Biochemist: The site on this DUF2513 domain-containing protein from Companilactobacillus mixes greasy side chains with amides, hydroxyls and acids, spread over helices, strands and loops. How does a nanobody cover the hydrophobic parts without stranding polar groups away from water?

The target sequence is: MNDFDMYKMILEIIADKNPKDLQALLDESQHYQFVKNYIASDEPNSFLIQNIQDMTLNMINDGLISAVVSPLKYVTLIKFNGLTVLGFQYLKKLKEQDTRQTIEKILNQEGHVVSSKNLTEILSKLIF

The starting nanobody is: QVQLVETGGGLVQPGGSLRLSCTASGFNLGFKTMNWVRQAPGKGLEWLSSISSIGDITLYADSVKGRFTISRDNAKNTLYLQMNSLQPDDTAVYFCAKSSNTVPGTAMDYWGQGTQVTVSS

Backbone model:
């Protein structure tokens, strides 16, 4: 599972579809080809869904997504308000033609894996 | 079109076992929190079990914990309820239901038609 595709997808769905909560984001994610490919594989869907939730929570913590997060006994509720200004700036950068290649090159040269934290840090440097 | 169809009900003797199936169409069952609910004759709805969309966390009502097991098979888009040690007070119509959010046991928006389970000697 490539974290770049998931990172970009989450921001795109929130910007374009205005999902009210995490379940609505999950529903919209099923339109993406890499998600369709994952569902067709033998990998557990719960692993994909957990990764989407974890990355979404990280993006909220990093100030890209405005949301109300309510931890309950068995589940964490996430109700979205939308992207922040910073979230839109990151999405705009991610849509530029060479951004994926640039990020992958930087991470490979530093010996780092593609992750939400590494993507957020690199995108900050590329924008600012 | 969302559709849920339960099968596997029937007549069983006390102490016996049944496995219920719920086949989904119109959505990917593995992306939803799914529930089993029953309605005994002349009674209200009783939530039994849920399996979460996130982390496949399973939850059970105290009345069935240790006897019933919820599971799902995403390849078949099918939810299961394995029912062991059945007693006459388990006699009910059993429904599967899809939650509209991620919270187990709440906000059920689509229901199957139900399957009858009768526990009698």
């Amino acid at each position: 599972m490539n974290d770049f595709d998931m990172y970009k997808m989450i921001l795109e769905i929130i910007a374009d579809k205005n999902p009210k909560d995490l379940q609505a984001l999950l529903d919209e994610s099923q339109h993406y080809q890499f998600v369709k490919n994952y569902i067709a594989s033998d990998e557990p869907n719960s692993f994909l869904i957990q990764n989407i939730q974890d990355m979404t929570l990280n993006m909220i913590n990093d100030g890209l997504i405005s949301a109300v997060v309510s931890p309950l006994k068995y589940v964490t509720l996430i109700k979205f308000n939308g992207l922040t200004v910073l979230g839109f700036q990151y999405l705009k950068k991610l849509k530029e033609q060479d951004t994926r290649q640039t990020i992958e090159k930087i991470l490979n040269q530093e010996g780092h894996v593609v992750s939400s934290k590494n993507l957020t840090e690199i995108l900050s440097k590329l924008i600012f | 079109q969302v559709q849920l169809v339960e099968t596997g009900g029937g007549l069983v003797q006390p102490g016996g076992s049944l496995r219920l199936s719920c086949t989904a169409s119109g959505f990917n069952l593995g992306f939803k929190t799914m529930n089993w609910v029953r309605q005994a004759p002349g009674k209200g709805l009783e939530w039994l079990s849920s399996i979460s969309s996130i982390g496949d966390i399973t939850l059970y009502a105290d009345s069935v914990k240790g006897r019933f097991t919820i599971s799902r098979d995403n390849a078949k888009n099918t939810l299961y309820l394995q029912m062991n040690s059945l007693q006459p007070d388990d006699t009910a119509v059993y429904f599967c239901a899809k939650s509209s959010n991620t919270v187990p046991g709440t906000a059920m928006d689509y229901w199957g038609q139900g399957t009858q389970v009768t526990v009698s000697s």

Structural biologist: We can compare mutants one at a time, each built on the running best. All structures and effects on binding here are computed, with a model scoring the interface, and none is measured. Numbering runs sequentially along each chain rather than by an antibody scheme.

Biochemist: What happens with F31Y, in the nanobody's CDR1 loop?

Structural biologist: The modelled interface deteriorates, so the starting design stays. The binder's F31 nestles among the target's helical residues L26, Q30, I39, N45 and I49, while its backbone hydrogen-bonds to target Q23. The tyrosine mutant cannot be placed reliably. My inference is that this largely hydrophobic pocket has little room, or no partner, for an added hydroxyl.

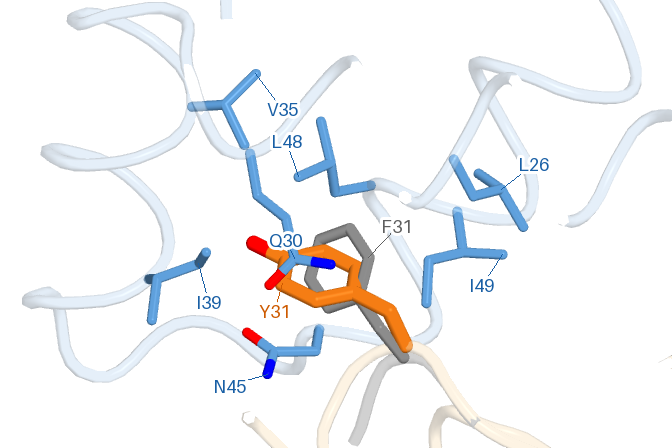
F31Y laid onto the earlier design's pose, with the old side chain gray, the new one orange and target residues including L26, Q30, I39 and I49 blue. Each close-up shows one of several predicted models, with close polar atoms joined by dashes; the text follows the consensus of the predictions, so the two can differ.

Biochemist: And N101D, which turns an amide into an acid in CDR3?

Structural biologist: The score is essentially unchanged, and N101 stays. The asparagine only grazes the target's Q23, and the aspartate only grazes its D21 and Q23. Such a marginal position probably feels little of the new charge.

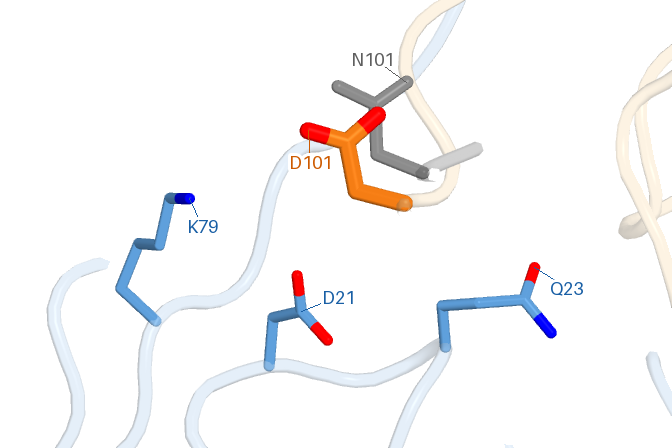
N101D with the target's D21, Q23 and K79.

Biochemist: How about two aromatics together, K32Y in CDR1 and V103W in CDR3?

Structural biologist: That mutant is inferior by the score, and neither change is kept. In the running best, K32 forms a salt bridge with the target's D27, and V103 rests against its strand residue L77. The mutant removes that positive charge and adds bulk at both positions, but it has no trustworthy pose, and I cannot divide the blame.

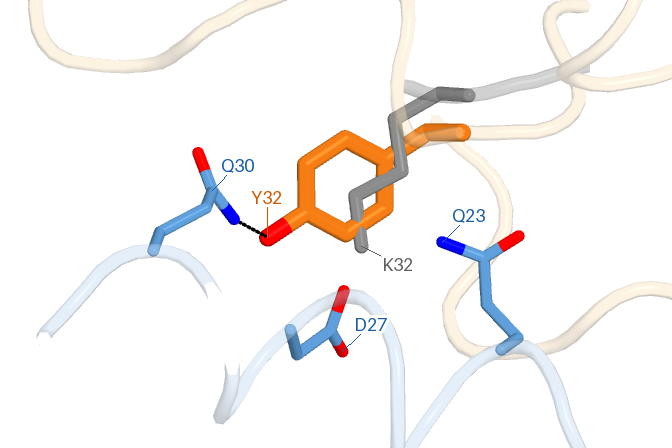
K32Y with the target's Q23, D27 and Q30.

Biochemist: What does S53P do in CDR2?

Structural biologist: The modelled interface improves, making this the running best. Serine merely brushes the target's Q23, S46 and I49, whereas proline packs against I49, although the binder's neighboring I54 gives up its own contact there. A nonpolar ring plausibly suits that isoleucine better than a hydroxyl does, and it may also steady the loop.

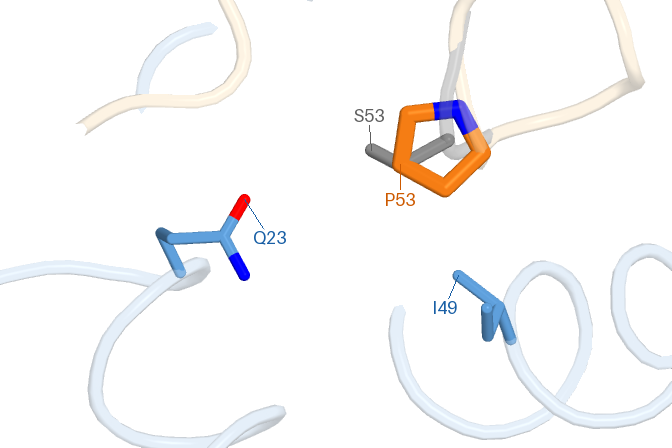
S53P with the target's Q23 and I49.

Biochemist: With P53 in place, what comes of N101T and V103E in CDR3?

Structural biologist: Together they are expected to enhance affinity, and both carry forward. T101 skims the target's D21 and Q23, just as the asparagine does. V103 makes only glancing contact with the target's L72 and V75 in the preceding model, while E103 settles against both. Glutamate's longer carbon stem may supply the reach while its charge stays in water, but neither change is tested alone.

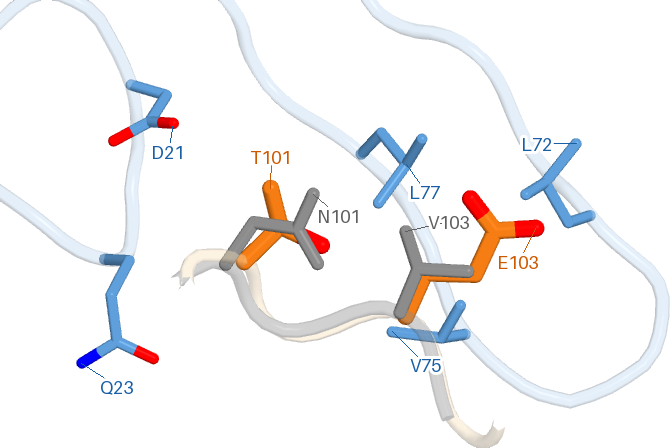
V103E and N101T with the target's D21, Q23, L72, V75 and L77.

Biochemist: What about G30P, in CDR1?

Structural biologist: The modelled interface deteriorates sharply, so glycine stays. G30 lies at the fringe of the target's N45 and I49, and the proline mutant has no dependable placement. Glycine permits backbone angles that proline forbids, so the change may distort the loop that presents the binder's F31.

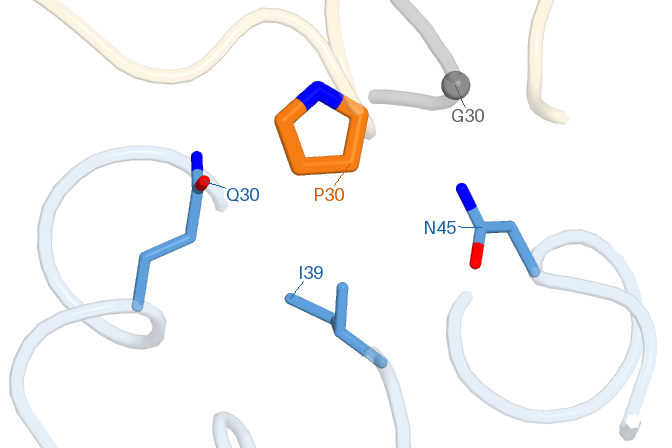
G30P with the target's Q30, I39 and N45.

Biochemist: Suppose F31Y is combined with T101V in CDR3?

Structural biologist: The pair is far inferior by the score and is dropped. Beforehand, F31 fills its helical pocket and T101 hardly reaches the target's D21 and Q23; afterward, the pose is too uncertain to read. Tyrosine is the natural suspect, given its result alone, though losing the threonine hydroxyl could contribute.

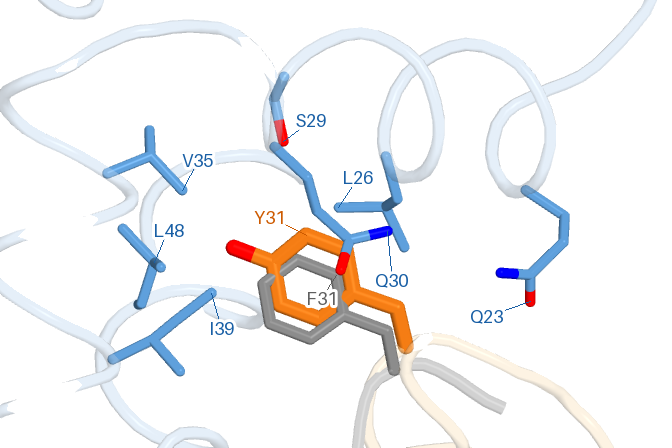
F31Y with target residues including Q23, L26, Q30, V35 and I39.

Biochemist: And G30N with K32T, both in CDR1?

Structural biologist: They are expected to reduce affinity greatly, leaving the running best as it is. The mutant replaces the flexible glycine beside the target's N45 and I49 and removes the lysine that pairs with its D27. No reliable complex emerges, and either change could be responsible.

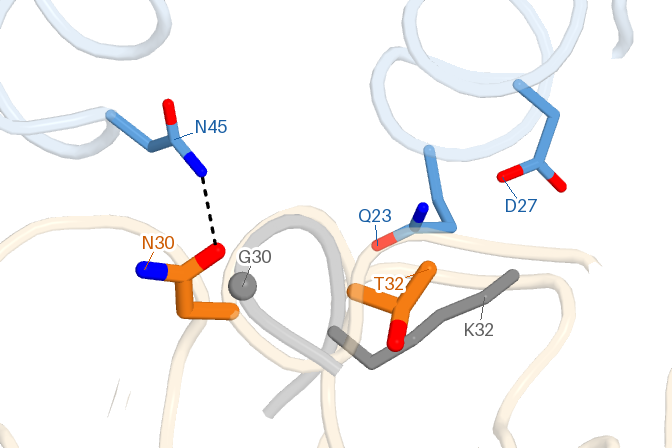
G30N and K32T with the target's Q23, D27 and N45.

Biochemist: How does D56S fare in CDR2?

Structural biologist: It is inferior by the score, so D56 remains. Aspartate both hydrogen-bonds to the target's helical S46 and packs against it. Serine keeps a hydrogen bond but loses the packing, suggesting that aspartate's extra size, or perhaps its charge, matters too.

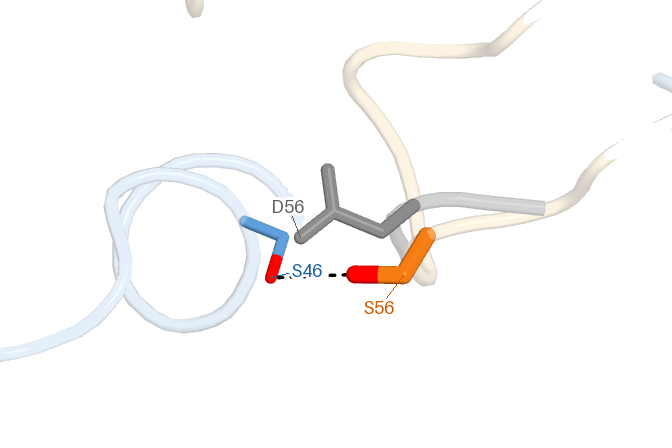
D56S with the target's S46.

Biochemist: What is the result for E103Y, in CDR3?

Structural biologist: A large deterioration of the modelled interface, and glutamate stays. E103 lies against the target's L72 and V75, whereas the tyrosine mutant cannot be positioned with any certainty. A rigid ring may fit poorly where a flexible chain can adapt.

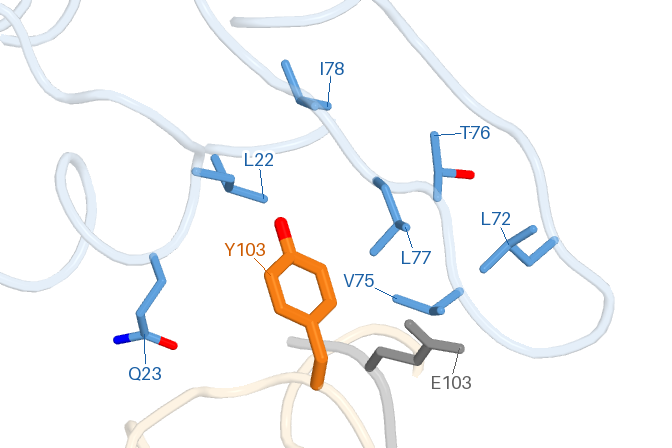
E103Y with target residues including L22, L72, V75 and L77.

Biochemist: And K32N, in CDR1?

Structural biologist: This mutant is superior by the score and becomes the running best. The salt bridge to the target's D27 gives way to a hydrogen bond with its Q23, and the binder's F31 gains contact with target V35. Exposed salt bridges often contribute little, because water already solvates both charges well. I infer that the compact amide offers a useful alternative while letting F31 seat more fully.

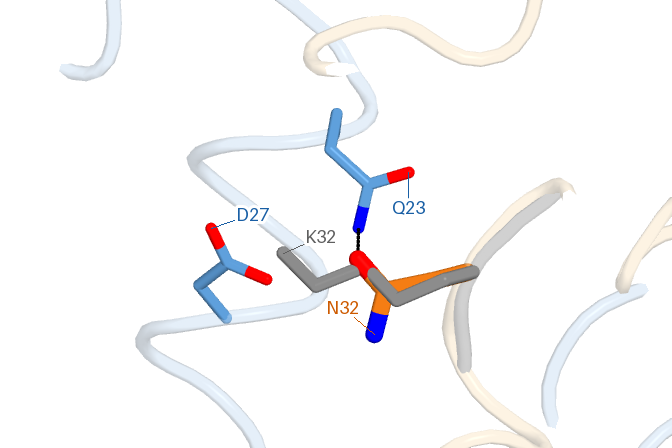
K32N with the target's Q23 and D27.

Biochemist: On that background, what does E103F do?

Structural biologist: It is expected to reduce affinity substantially and is not kept. Glutamate now packs against just V75 on the target, while phenylalanine reaches L72, V75 and L77. However, the binder's P104 loses its hold on target V75. The ring may displace its neighbor, or the lost charge may matter; either way, touching more hydrophobic residues does not guarantee a better interface.

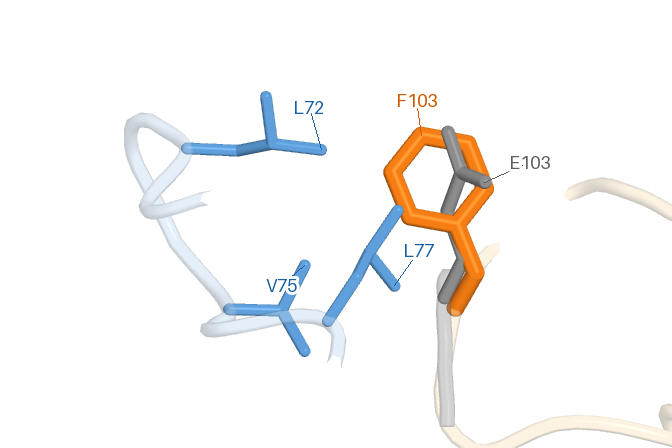
E103F with the target's L72, V75 and L77.

Biochemist: What about N28D in CDR1 together with T102M in CDR3?

Structural biologist: The modelled interface deteriorates, so both are set aside. N28 only skirts the target's Q30, I39 and N45, while D28 hydrogen-bonds to N45. M102 keeps threonine's contact with target Q23 and adds L26. Meanwhile, the binder's F31 loses target L26, and its P104 loses target V75. Methionine may be competing with F31, though the pairing prevents a firm assignment.

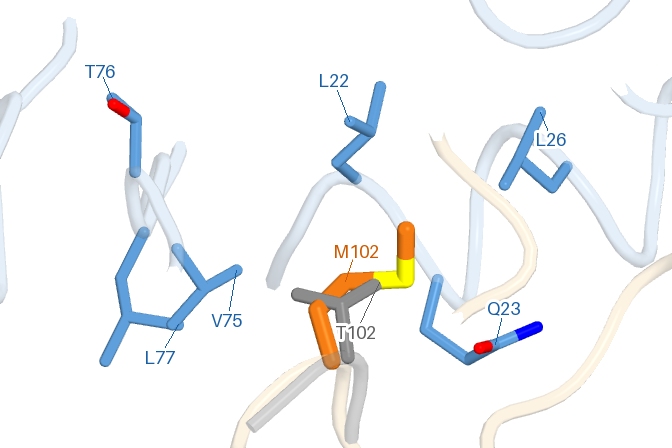
T102M with target residues including L22, Q23, L26 and V75.

Biochemist: How does I54S turn out, in CDR2?

Structural biologist: Far inferior by the score, so isoleucine stays. I54 leans on the target's helical Q53, and the serine mutant yields no credible pose. Glutamine has methylene groups that a nonpolar side chain can cover, and serine is probably too small and polar for that job.

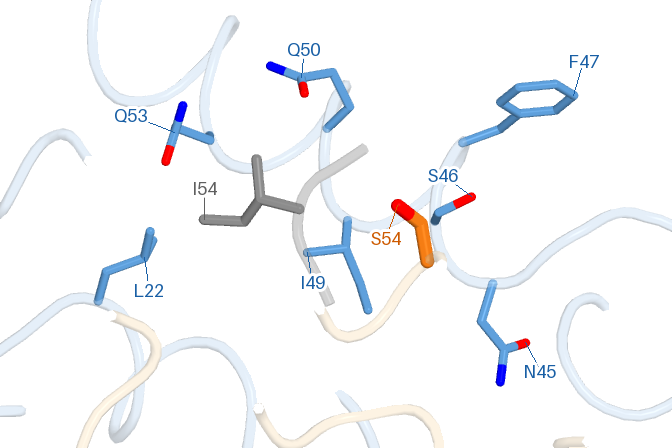
I54S laid onto the earlier design's pose, with target residues including S46, I49, Q50 and Q53.

Biochemist: And T33M, in CDR1?

Structural biologist: The modelled interface deteriorates markedly, and T33 is retained. Both side chains scarcely reach the target's Q23, so the contacts do not explain the result. An effect on the nanobody's own loop packing is possible.

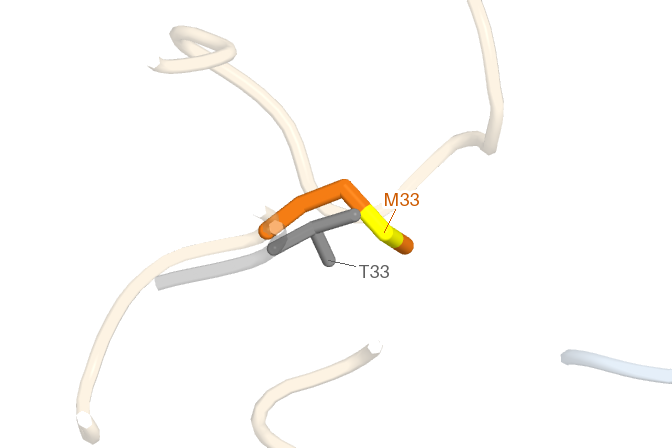
T33M, with no target residue close enough to be drawn.

Biochemist: What does N28S do in the same loop?

Structural biologist: It is expected to reduce affinity, so N28 stays. Asparagine lightly touches the target's Q30, I39 and N45, while the shorter serine brushes only Q30. Those faint contacts may add up, though they are thin evidence.

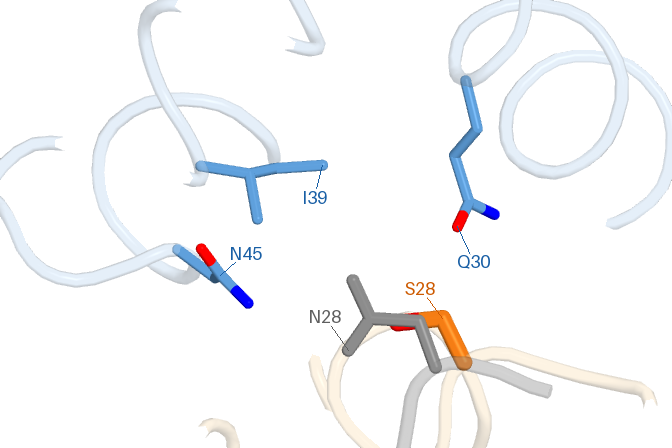
N28S with the target's Q30, I39 and N45.

Biochemist: And I54T, in CDR2?

Structural biologist: That mutant is inferior by the score, and the running best stands. Threonine still packs against the target's Q53, so no lost contact accounts for it. Its branched shape may preserve part of isoleucine's nonpolar surface, which would fit a smaller penalty than serine's.

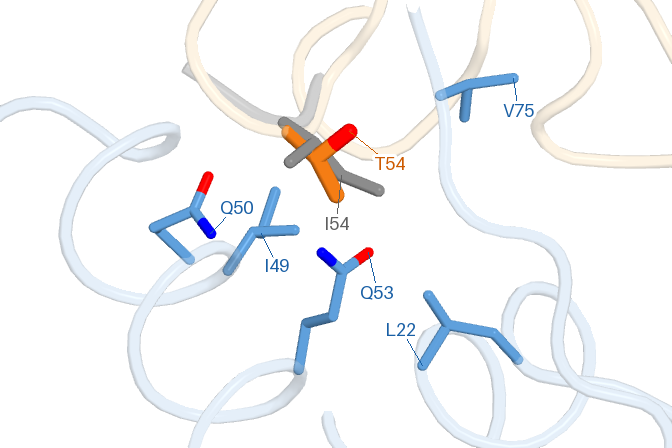
I54T with the target's L22, I49, Q50, Q53 and V75.

Biochemist: Which design ranks highest overall?

Structural biologist: The one carrying K32N, S53P, N101T and V103E. It is far superior to the start by the score, and its interface is predicted with confidence.

Its sequence is: QVQLVETGGGLVQPGGSLRLSCTASGFNLGFNTMNWVRQAPGKGLEWLSSISPIGDITLYADSVKGRFTISRDNAKNTLYLQMNSLQPDDTAVYFCAKSSTTEPGTAMDYWGQGTQVTVSS

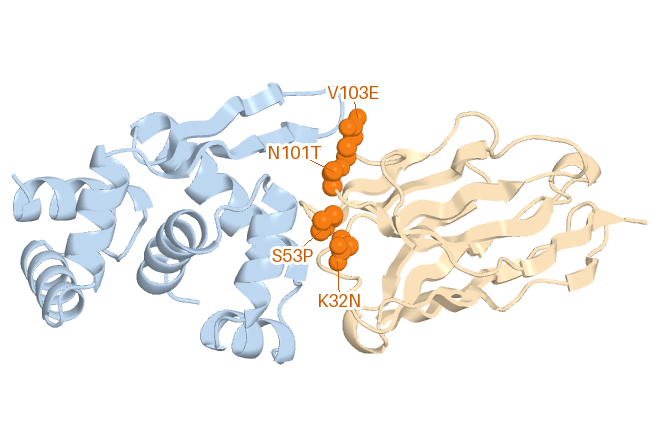
The whole final complex, with the target pale blue, the binder pale orange and the side chains that differ from the start as orange spheres.

Biochemist: So what does this target want from a binder?

Structural biologist: The predictions favor phenylalanine at binder position 31, surrounded by the target's L26, Q30, V35, I39, N45 and I49. Target Q23 is held by that residue's backbone, an asparagine at 32 and a threonine at 102. In CDR2, they favor proline at 53 against target I49, isoleucine at 54 against target Q53 and aspartate at 56 bonded to target S46. In CDR3, a flexible glutamate at 103 shares target V75 with the binder's P104. The binder's L59 also covers target Y74, though no mutant tests it.

The predictions disfavor a hydroxyl on the ring at 31, aromatics at 103, small polar residues at 54, serine at 28 or 56, proline in place of G30 and methionine at 33. They also argue against gaining new contacts at the expense of those that the binder's F31 and P104 already make.